The target was an Asp23/Gls24 family envelope stress response protein from Lachnospiraceae, possibly a single domain of it.

Target sequence: MNTNEAKNIGEIYIADEVVSAVAGLAALEVEGVKAVAGKPSENFNSKHAYKKVKVQVVGAFVYVDMSVDIKYGYSIPKVTRQIQEKVITALQNMIGLTCKEVNVRVVVAPDVV

Starting minibinder sequence: GDDPKSKGEMYLIPDTNSKDPDLFTVTIIFEYEEDGEEKEEEVTFKYRVPKNPKTAIKKVLKYFKAKFKGNKKAIKLVKKLLKLLQ

A model of the two together, with the target as the first chain:
């Protein structure tokens, strides 16, 4: 078993905050996504909530965990699939990280009375 | 509306992972006020998106119709939210 997680890419270090922001912005590009945050208790209305998407970078791999608010009337299975695909593609293309998992938690608020 | 539960809010919280993107862990939370106290009812279930999601949703809806019997607003809310899983 190779436990050496400190892969030496020594010339370039990518801050977790940058990885989080890329993932969050990618999710926001998906039609039907109203807001993105790192956990459901966060204020989705904060203009910086998308930067708090949870990421874990292990060597060249990344694991993503996000909470999203979806506009009413959109199919949740369709939108979550699009989020996952958009995030995976963005992390590969913009940062060069291979995304192993994207966890998406949707919170659908009640109807306006 | 004089039913205390008719003034509540309902949340649908589906959770999925890209390793098995058609499998959701779904939580439904019904928050309401009864006798001046905040109350909460929570149900969690697994939902795998099938070829015929309308049949699966009918099954889940039947459970909630029984759970919320007598509360027309809660039944209407859960019905609208469950359709989003199609």
């Amino acid at each position: 078993m190779n436990t050496n997680e400190a892969k030496n890419i020594g010339e370039i270090y990518i801050a977790d905050e940058v990885v989080s922001a890329v993932a969050g912005l990618a999710a926001l590009e998906v039609e039907g996504v109203k807001a993105v945050a790192g956990k459901p208790s966060e204020n989705f209305n904060s203009k910086h909530a998308y930067k708090k998407v949870k990421v874990q970078v292990v060597g060249a791999f990344v694991y993503v965990d996000m909470s999203v608010d979806i506009k009413y009337g959109y199919s949740i299975p369709k939108v979550t699939r699009q989020i996952q695909e958009k995030v995976i593609t963005a992390l590969q293309n913009m940062i060069g990280l291979t995304c192993k998992e994207v966890n998406v938690r949707v919170v659908v608020a009640p109807d306006v009375v | 509306g004089d039913d205390p539960k008719s003034k509540g809010e309902m949340y649908l919280i589906p959770d999925t992972n890209s390793k098995d993107p058609d499998l959701f862990t779904v939580t439904i939370i019904f928050e309401y006020e009864e006798d001046g106290e905040e109350k909460e009812e929570e149900v969690t279930f697994k939902y795998r998106v099938p070829k015929n999601p309308k049949t699966a949703i009918k099954k889940v809806l039947k459970y909630f119709k029984a759970k919320f019997k007598g509360n027309k607003k809660a039944i209407k809310l859960v019905k609208k939210l469950l359709k989003l899983l199609q």

All structures and outcomes described here were computed, and none rests on a binding measurement.

## Mutant 1

Glu9→Ile + Tyr11→Ile + Asp22→Val + Leu81→Met scored far below the starting design. Originally, binder Glu9 and Tyr11 lay against target Pro110, with Tyr11 also reaching Ala109. Binder Asp22 formed a salt bridge with target Arg81, and Leu81 rested on target Val108. Valine cannot keep that charge pair, but the mutant could not be placed reliably on the target, so the responsible mutation remained unknown.

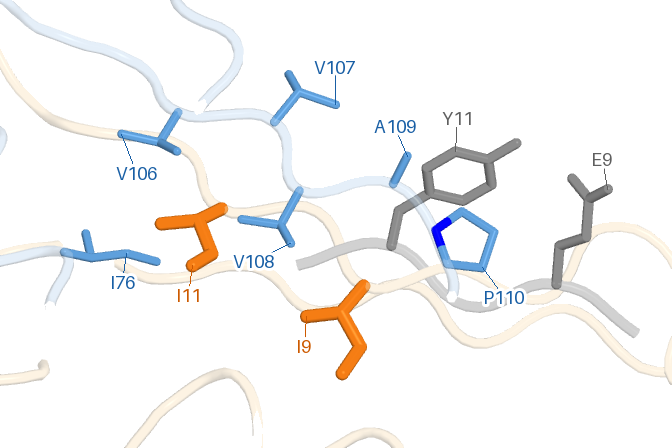
Tyr11→Ile and Glu9→Ile near target Ala109 and Pro110, overlaid on the earlier pose, with old side chains gray, new ones orange and target residues blue. Throughout, dashed lines are the polar contacts of just the one model drawn; only those that persist from model to model count as bonds in the text.

## Mutant 2

Pro14→Ala + Asp15→Glu + Leu61→Lys + Gln86→Lys increased predicted affinity and became the running best. Binder Ala14 gave up proline's packing against target Ile76 and Val106 but kept the backbone hydrogen bond to Val106. The longer Glu15 preserved the salt bridge to target Arg105 and the hydrogen bond to Asn103, and now also packed against Asn103. Binder position 61 stayed off the interface, while Lys86 retained a backbone bond to target Ser75. Alanine may suit a strand better than proline, although no single mutation could be credited.

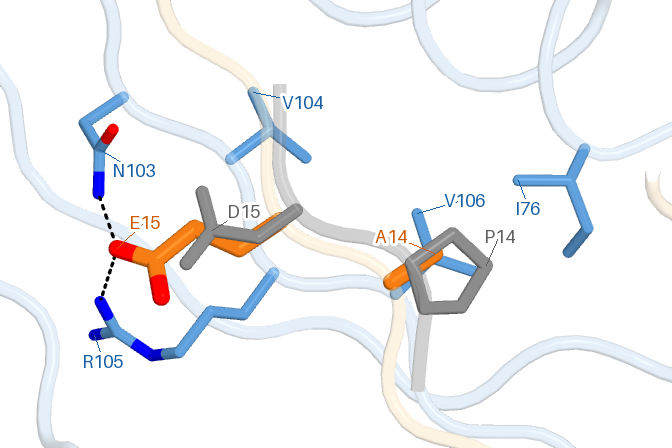
Pro14→Ala and Asp15→Glu beside target Ile76, Asn103, Arg105 and Val106.

## Mutant 3

With Glu9→Asn + Leu12→Val + Glu15→Pro + Leu77→Ala, predicted affinity decreased sharply. The binder's first strand slipped by two residues: position 12 paired with target Val106 instead of Val108, and Ala14 with Val104 instead of Val106. Binder Pro15 lost the Arg105 salt bridge, Ala77 moved from target Pro110 to Val113, and Asn9 only grazed the target. Proline lacks a backbone amide hydrogen and may have disturbed the strand.

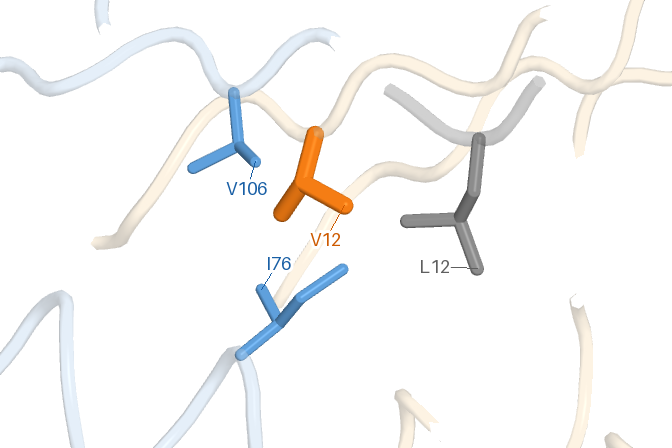
Leu12→Val near target Ile76 and Val106, with the old binder overlaid on the new pose.

## Mutant 4

Asn17→Asp + Glu31→Asp + Tyr47→Glu + Leu81→Met scored far below the running best. Binder Asn17 had hydrogen-bonded to target Glu101 and Asn103, whereas Asp17 held neither, plausibly because Glu101 repelled it. Binder Glu47 lost tyrosine's faint contact with target Pro77, and Met81 kept target Val108 and Pro110 but not Ala109. New bonds from binder Asp31 to target Lys47 and His48 did not compensate.

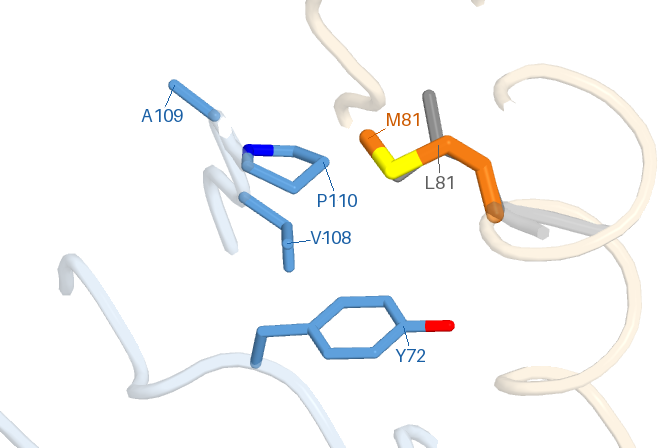
Leu81→Met among target Tyr72, Val108, Ala109 and Pro110.

## Mutant 5

Met10→Leu alone decreased predicted affinity. Both side chains merely brushed the target around Ala109 and Pro110. Elsewhere, binder Leu12, Lys80 and Leu81 lost contacts with target Val108, Tyr72 and Ala109, respectively, suggesting that the branched leucine unsettled its neighbours.

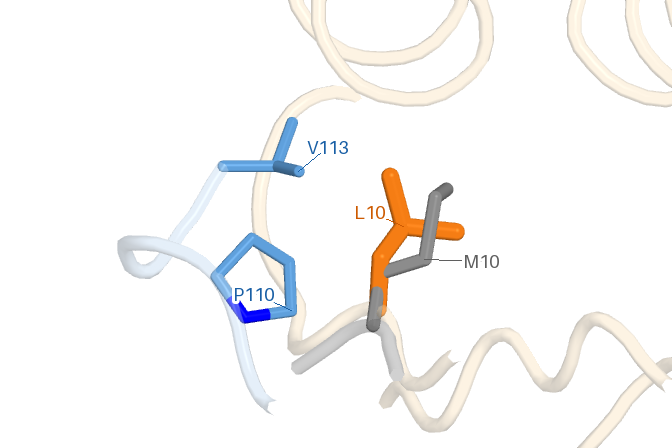
Met10→Leu near target Pro110 and Val113.

## Mutant 6

Ile13→Gln left predicted affinity essentially unchanged, and the running best stood. Binder Ile13 had packed against target Arg105 and Val107, which glutamine touched only lightly, while binder Lys19 gained a salt bridge to target Glu101. The packing at position 13 therefore seemed dispensable, or at least easily offset.

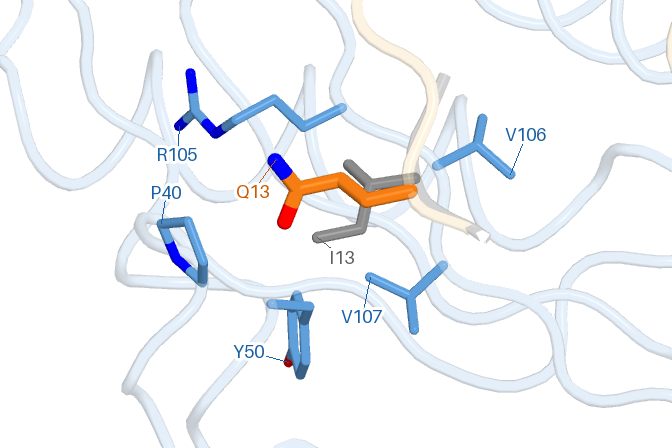
Ile13→Gln near target Pro40, Tyr50, Arg105 and Val107.

## Mutant 7

A large decrease in predicted affinity followed Leu12→Gly + Glu15→Lys + Glu31→Gln + Leu81→His. Binder Gly12 kept its backbone bond to target Val108 but had no side chain to pack there. Lys15 lost the bonds to target Asn103 and Arg105 and set a positive charge beside the arginine. Binder His81 retained only target Val108, and Gln31 made no lasting contact. Charge repulsion and thinner hydrophobic packing may both have contributed.

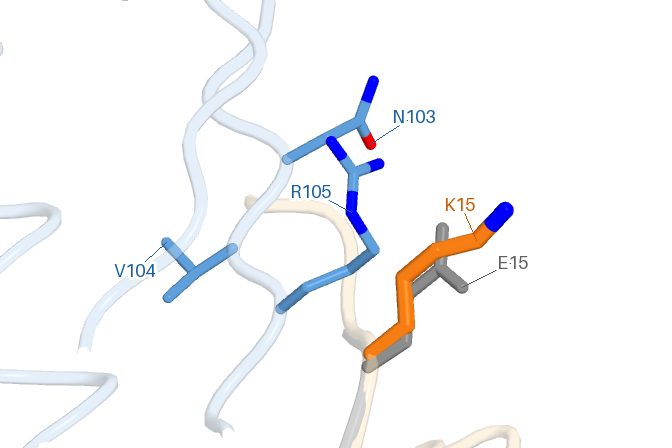
Glu15→Lys opposite target Asn103, Val104 and Arg105.

## Mutant 8

Glu31→Met + Lys80→Arg + Leu84→Ala + Leu85→Phe scored below the running best. Binder Leu84 had nestled among target Tyr72, Gly73, Ile76 and Val108, but the smaller alanine reached only Ile76. Arg80 lost lysine's packing and backbone bond with Tyr72, and Met31 stayed clear of the target. Binder Phe85 added a contact with target Pro77, apparently too little to offset the losses.

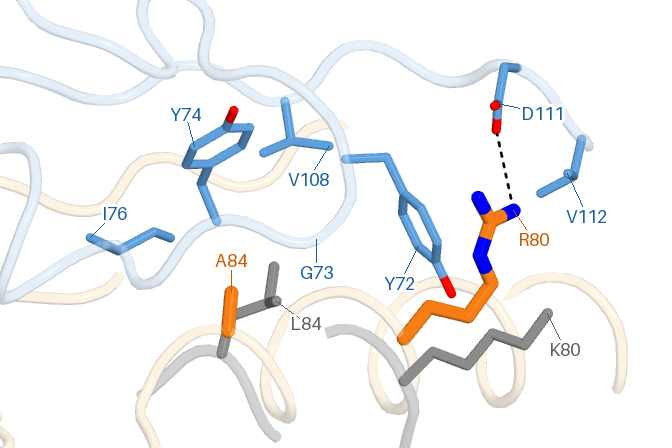
Leu84→Ala and Lys80→Arg near target Tyr72, Gly73, Ile76 and Val108.

## Mutant 9

Glu9→Arg scored level with the running best and was not kept. Binder Glu9 had only skimmed target Lys47, and arginine made no persistent contact. Tolerance of a charge reversal suggested that this position contributed little.

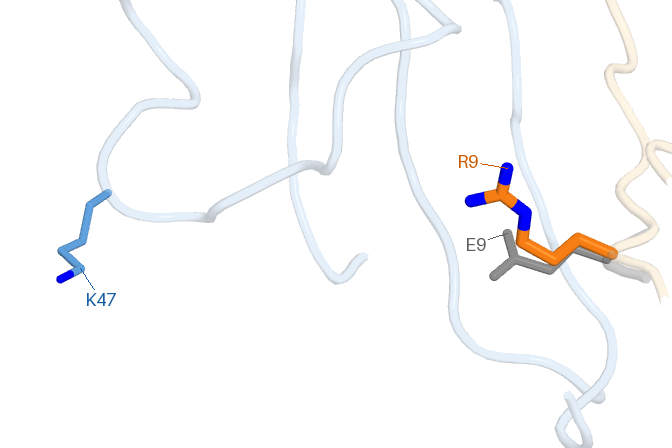
Glu9→Arg with target Lys47.

## Mutant 10

Predicted affinity decreased with Leu84→Glu. The binder's glutamate still lay against target Tyr72, Ile76 and Val108 and hydrogen-bonded to the Gly73 backbone, but the backbone bond to Ile76 disappeared. Binder Leu12 and Leu85 also lost packing. A carboxylate is costly to strip of water, which probably made it a poor match for this hydrophobic patch.

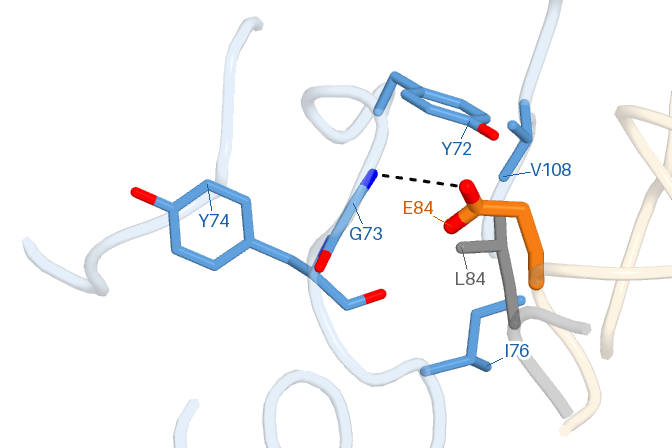
Leu84→Glu among target Tyr72, Gly73, Ile76 and Val108.

## Mutant 11

Ile13→Met + Ala14→Val + Tyr47→Met + Lys86→Arg scored below the running best. Binder Met13 kept target Val107 but lost Arg105, Met47 made no steady contact, and Arg86 preserved the backbone bond to target Ser75. Val14 gained packing on target Ile76, yet binder Phe24 lost its own contact with that residue. Crowding around Ile76 was one possible cause.

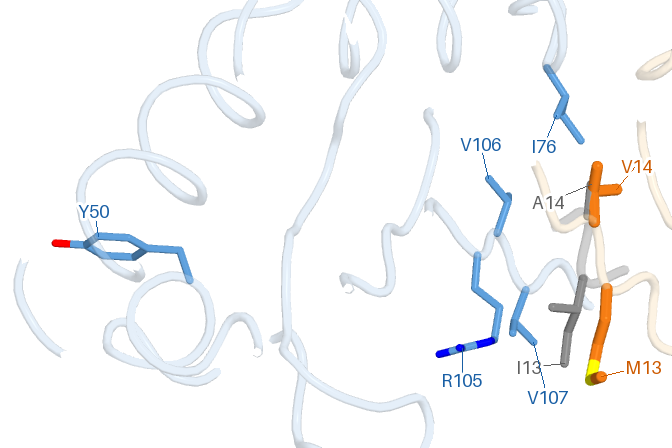
Ala14→Val and Ile13→Met near target Ile76, Arg105, Val106 and Val107.

## Mutant 12

Ala14→Leu by itself greatly decreased predicted affinity. The binder's leucine kept the backbone bond to target Val106 and added packing on Ile76. Along the same strand, however, binder Ile13, Glu15 and Asn17 lost packing against target Val107, Arg105 and Asn103, respectively. Together with the valine mutant, this suggested a tight space in which a bulky side chain displaced the strand.

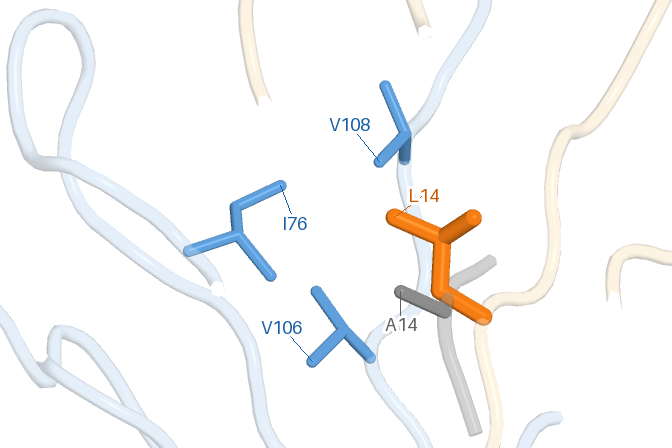
Ala14→Leu beside target Ile76, Val106 and Val108.

## Mutant 13

Glu9→Arg + Asn17→Gly + Phe24→Leu + Tyr47→Asn decreased predicted affinity. Binder Gly17 could not make asparagine's hydrogen bonds to target Glu101 and Asn103. Where binder Phe24 had spanned target Ile76, Pro77 and Thr80, leucine reached only Pro77. Neither Arg9 nor Asn47 held the target. Since Glu9→Arg had been neutral alone, the cost probably lay among the other mutations.

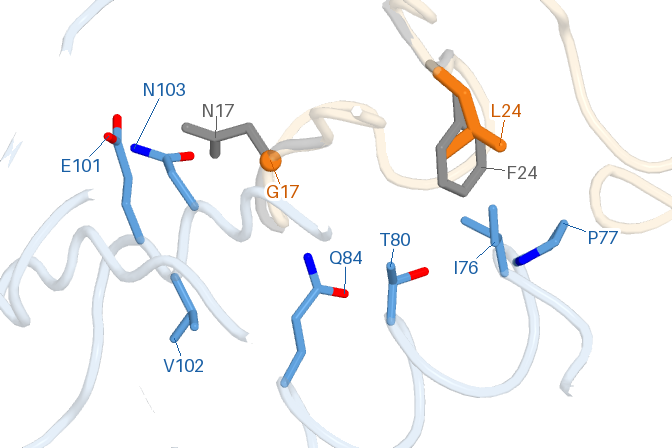
Asn17→Gly and Phe24→Leu with target Ile76, Pro77, Thr80, Glu101 and Asn103.

## Mutant 14

Glu9→Gln + Leu12→Ile + Lys80→Arg + Leu84→Lys also scored below the running best. Binder Ile12 reproduced leucine's contacts with target Val108, and Gln9 remained marginal. Arg80 traded target Tyr72 for a salt bridge to Asp111. Binder Lys84 kept only packing on target Ile76 and lost the backbone bond, consistent with a preference for leucine here.

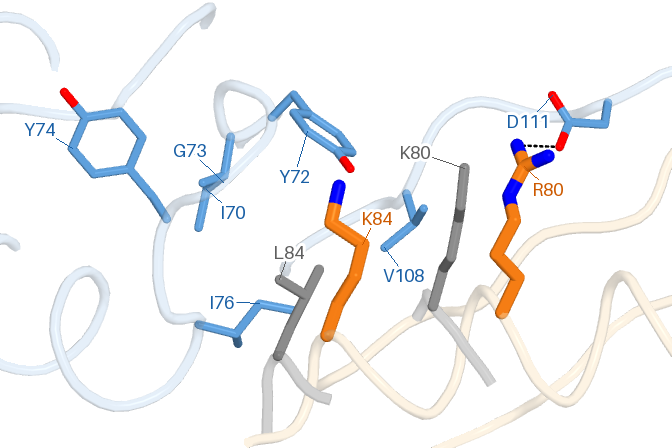
Leu84→Lys and Lys80→Arg near target Tyr72, Ile76, Val108 and Asp111.

## Mutant 15

Leu77→Met made no appreciable difference to predicted affinity and was not carried forward. The binder's methionine rested on target Pro110 as leucine had, and binder Lys80 gained a contact with the same proline. Either hydrophobic side chain appeared adequate.

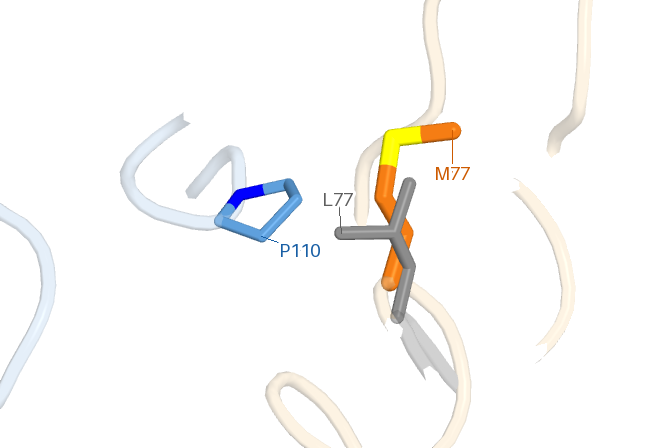
Leu77→Met against target Pro110.

## Mutant 16

For Glu9→Leu, predicted affinity was about the same, so the running best was retained. Binder Leu9 packed against target Phe44 instead of grazing Lys47. The new hydrophobic contact brought no evident benefit, again suggesting a permissive position.

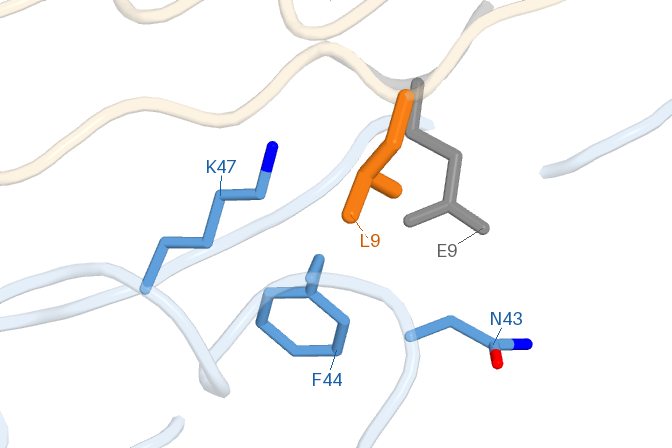
Glu9→Leu near target Asn43, Phe44 and Lys47.

## Mutant 17

Pro53→Met scored above the running best and replaced it. Neither residue at this position, in the binder's first helix, made steady contact with the target, and binder Leu85 lost its packing on target Ile76. The contacts did not explain the gain, which may have arisen within the binder's own fold.

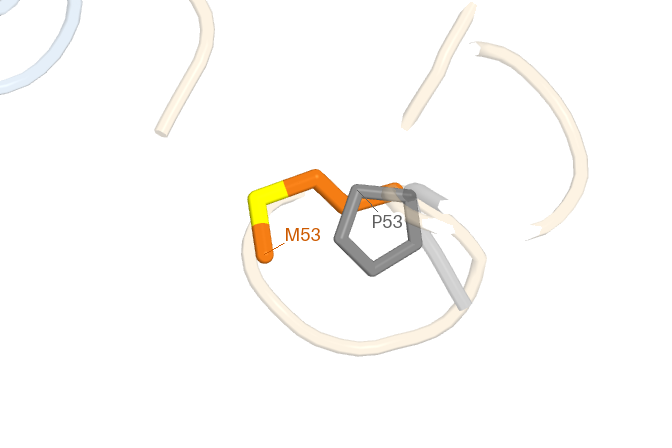
Pro53→Met, with no target residue close enough to be drawn.

## The resulting design

The best design overall carried Pro14→Ala + Asp15→Glu + Pro53→Met + Leu61→Lys + Gln86→Lys. It scored far above the starting design, with a confidently predicted interface.

Final sequence: GDDPKSKGEMYLIAETNSKDPDLFTVTIIFEYEEDGEEKEEEVTFKYRVPKNMKTAIKKVKKYFKAKFKGNKKAIKLVKKLLKLLK

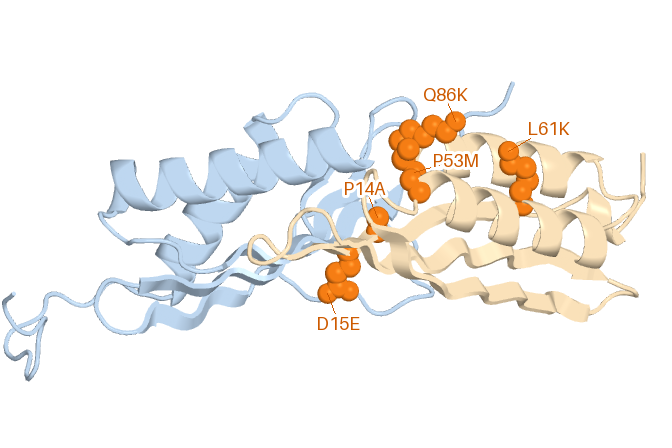
The final complex, with the target pale blue, the binder pale orange and side chains differing from the start as orange spheres.

The predictions favored a binder strand paired with the target's edge, with binder positions 12, 14, 16 and 18 bonded through the backbone to target Val108, Val106, Val104 and Val102. Along it, the better designs had a hydrophobic residue at 12, a small one at 14, an acid at 15 facing target Arg105, and asparagine at 17 bridging target Glu101 and Asn103.

Beside the strand, the predictions favored binder Leu84 in the patch formed by target Tyr72, Ile76 and Val108. Binder Phe24 covered target Ile76, Pro77 and Thr80, Leu81 and Leu77 met target Pro110, and Asp22 and Lys80 paired with target Arg81 and Asp111. Binder positions 9 and 13 tolerated change, whereas methionine was preferred at 10 and 53 despite little or no contact.

The clearest changes to avoid were bulk at binder position 14 and an acid at 84. On the weaker evidence of combined mutations, the predictions also disfavored proline or lysine at 15, aspartate or glycine at 17, and alanine or lysine at 84.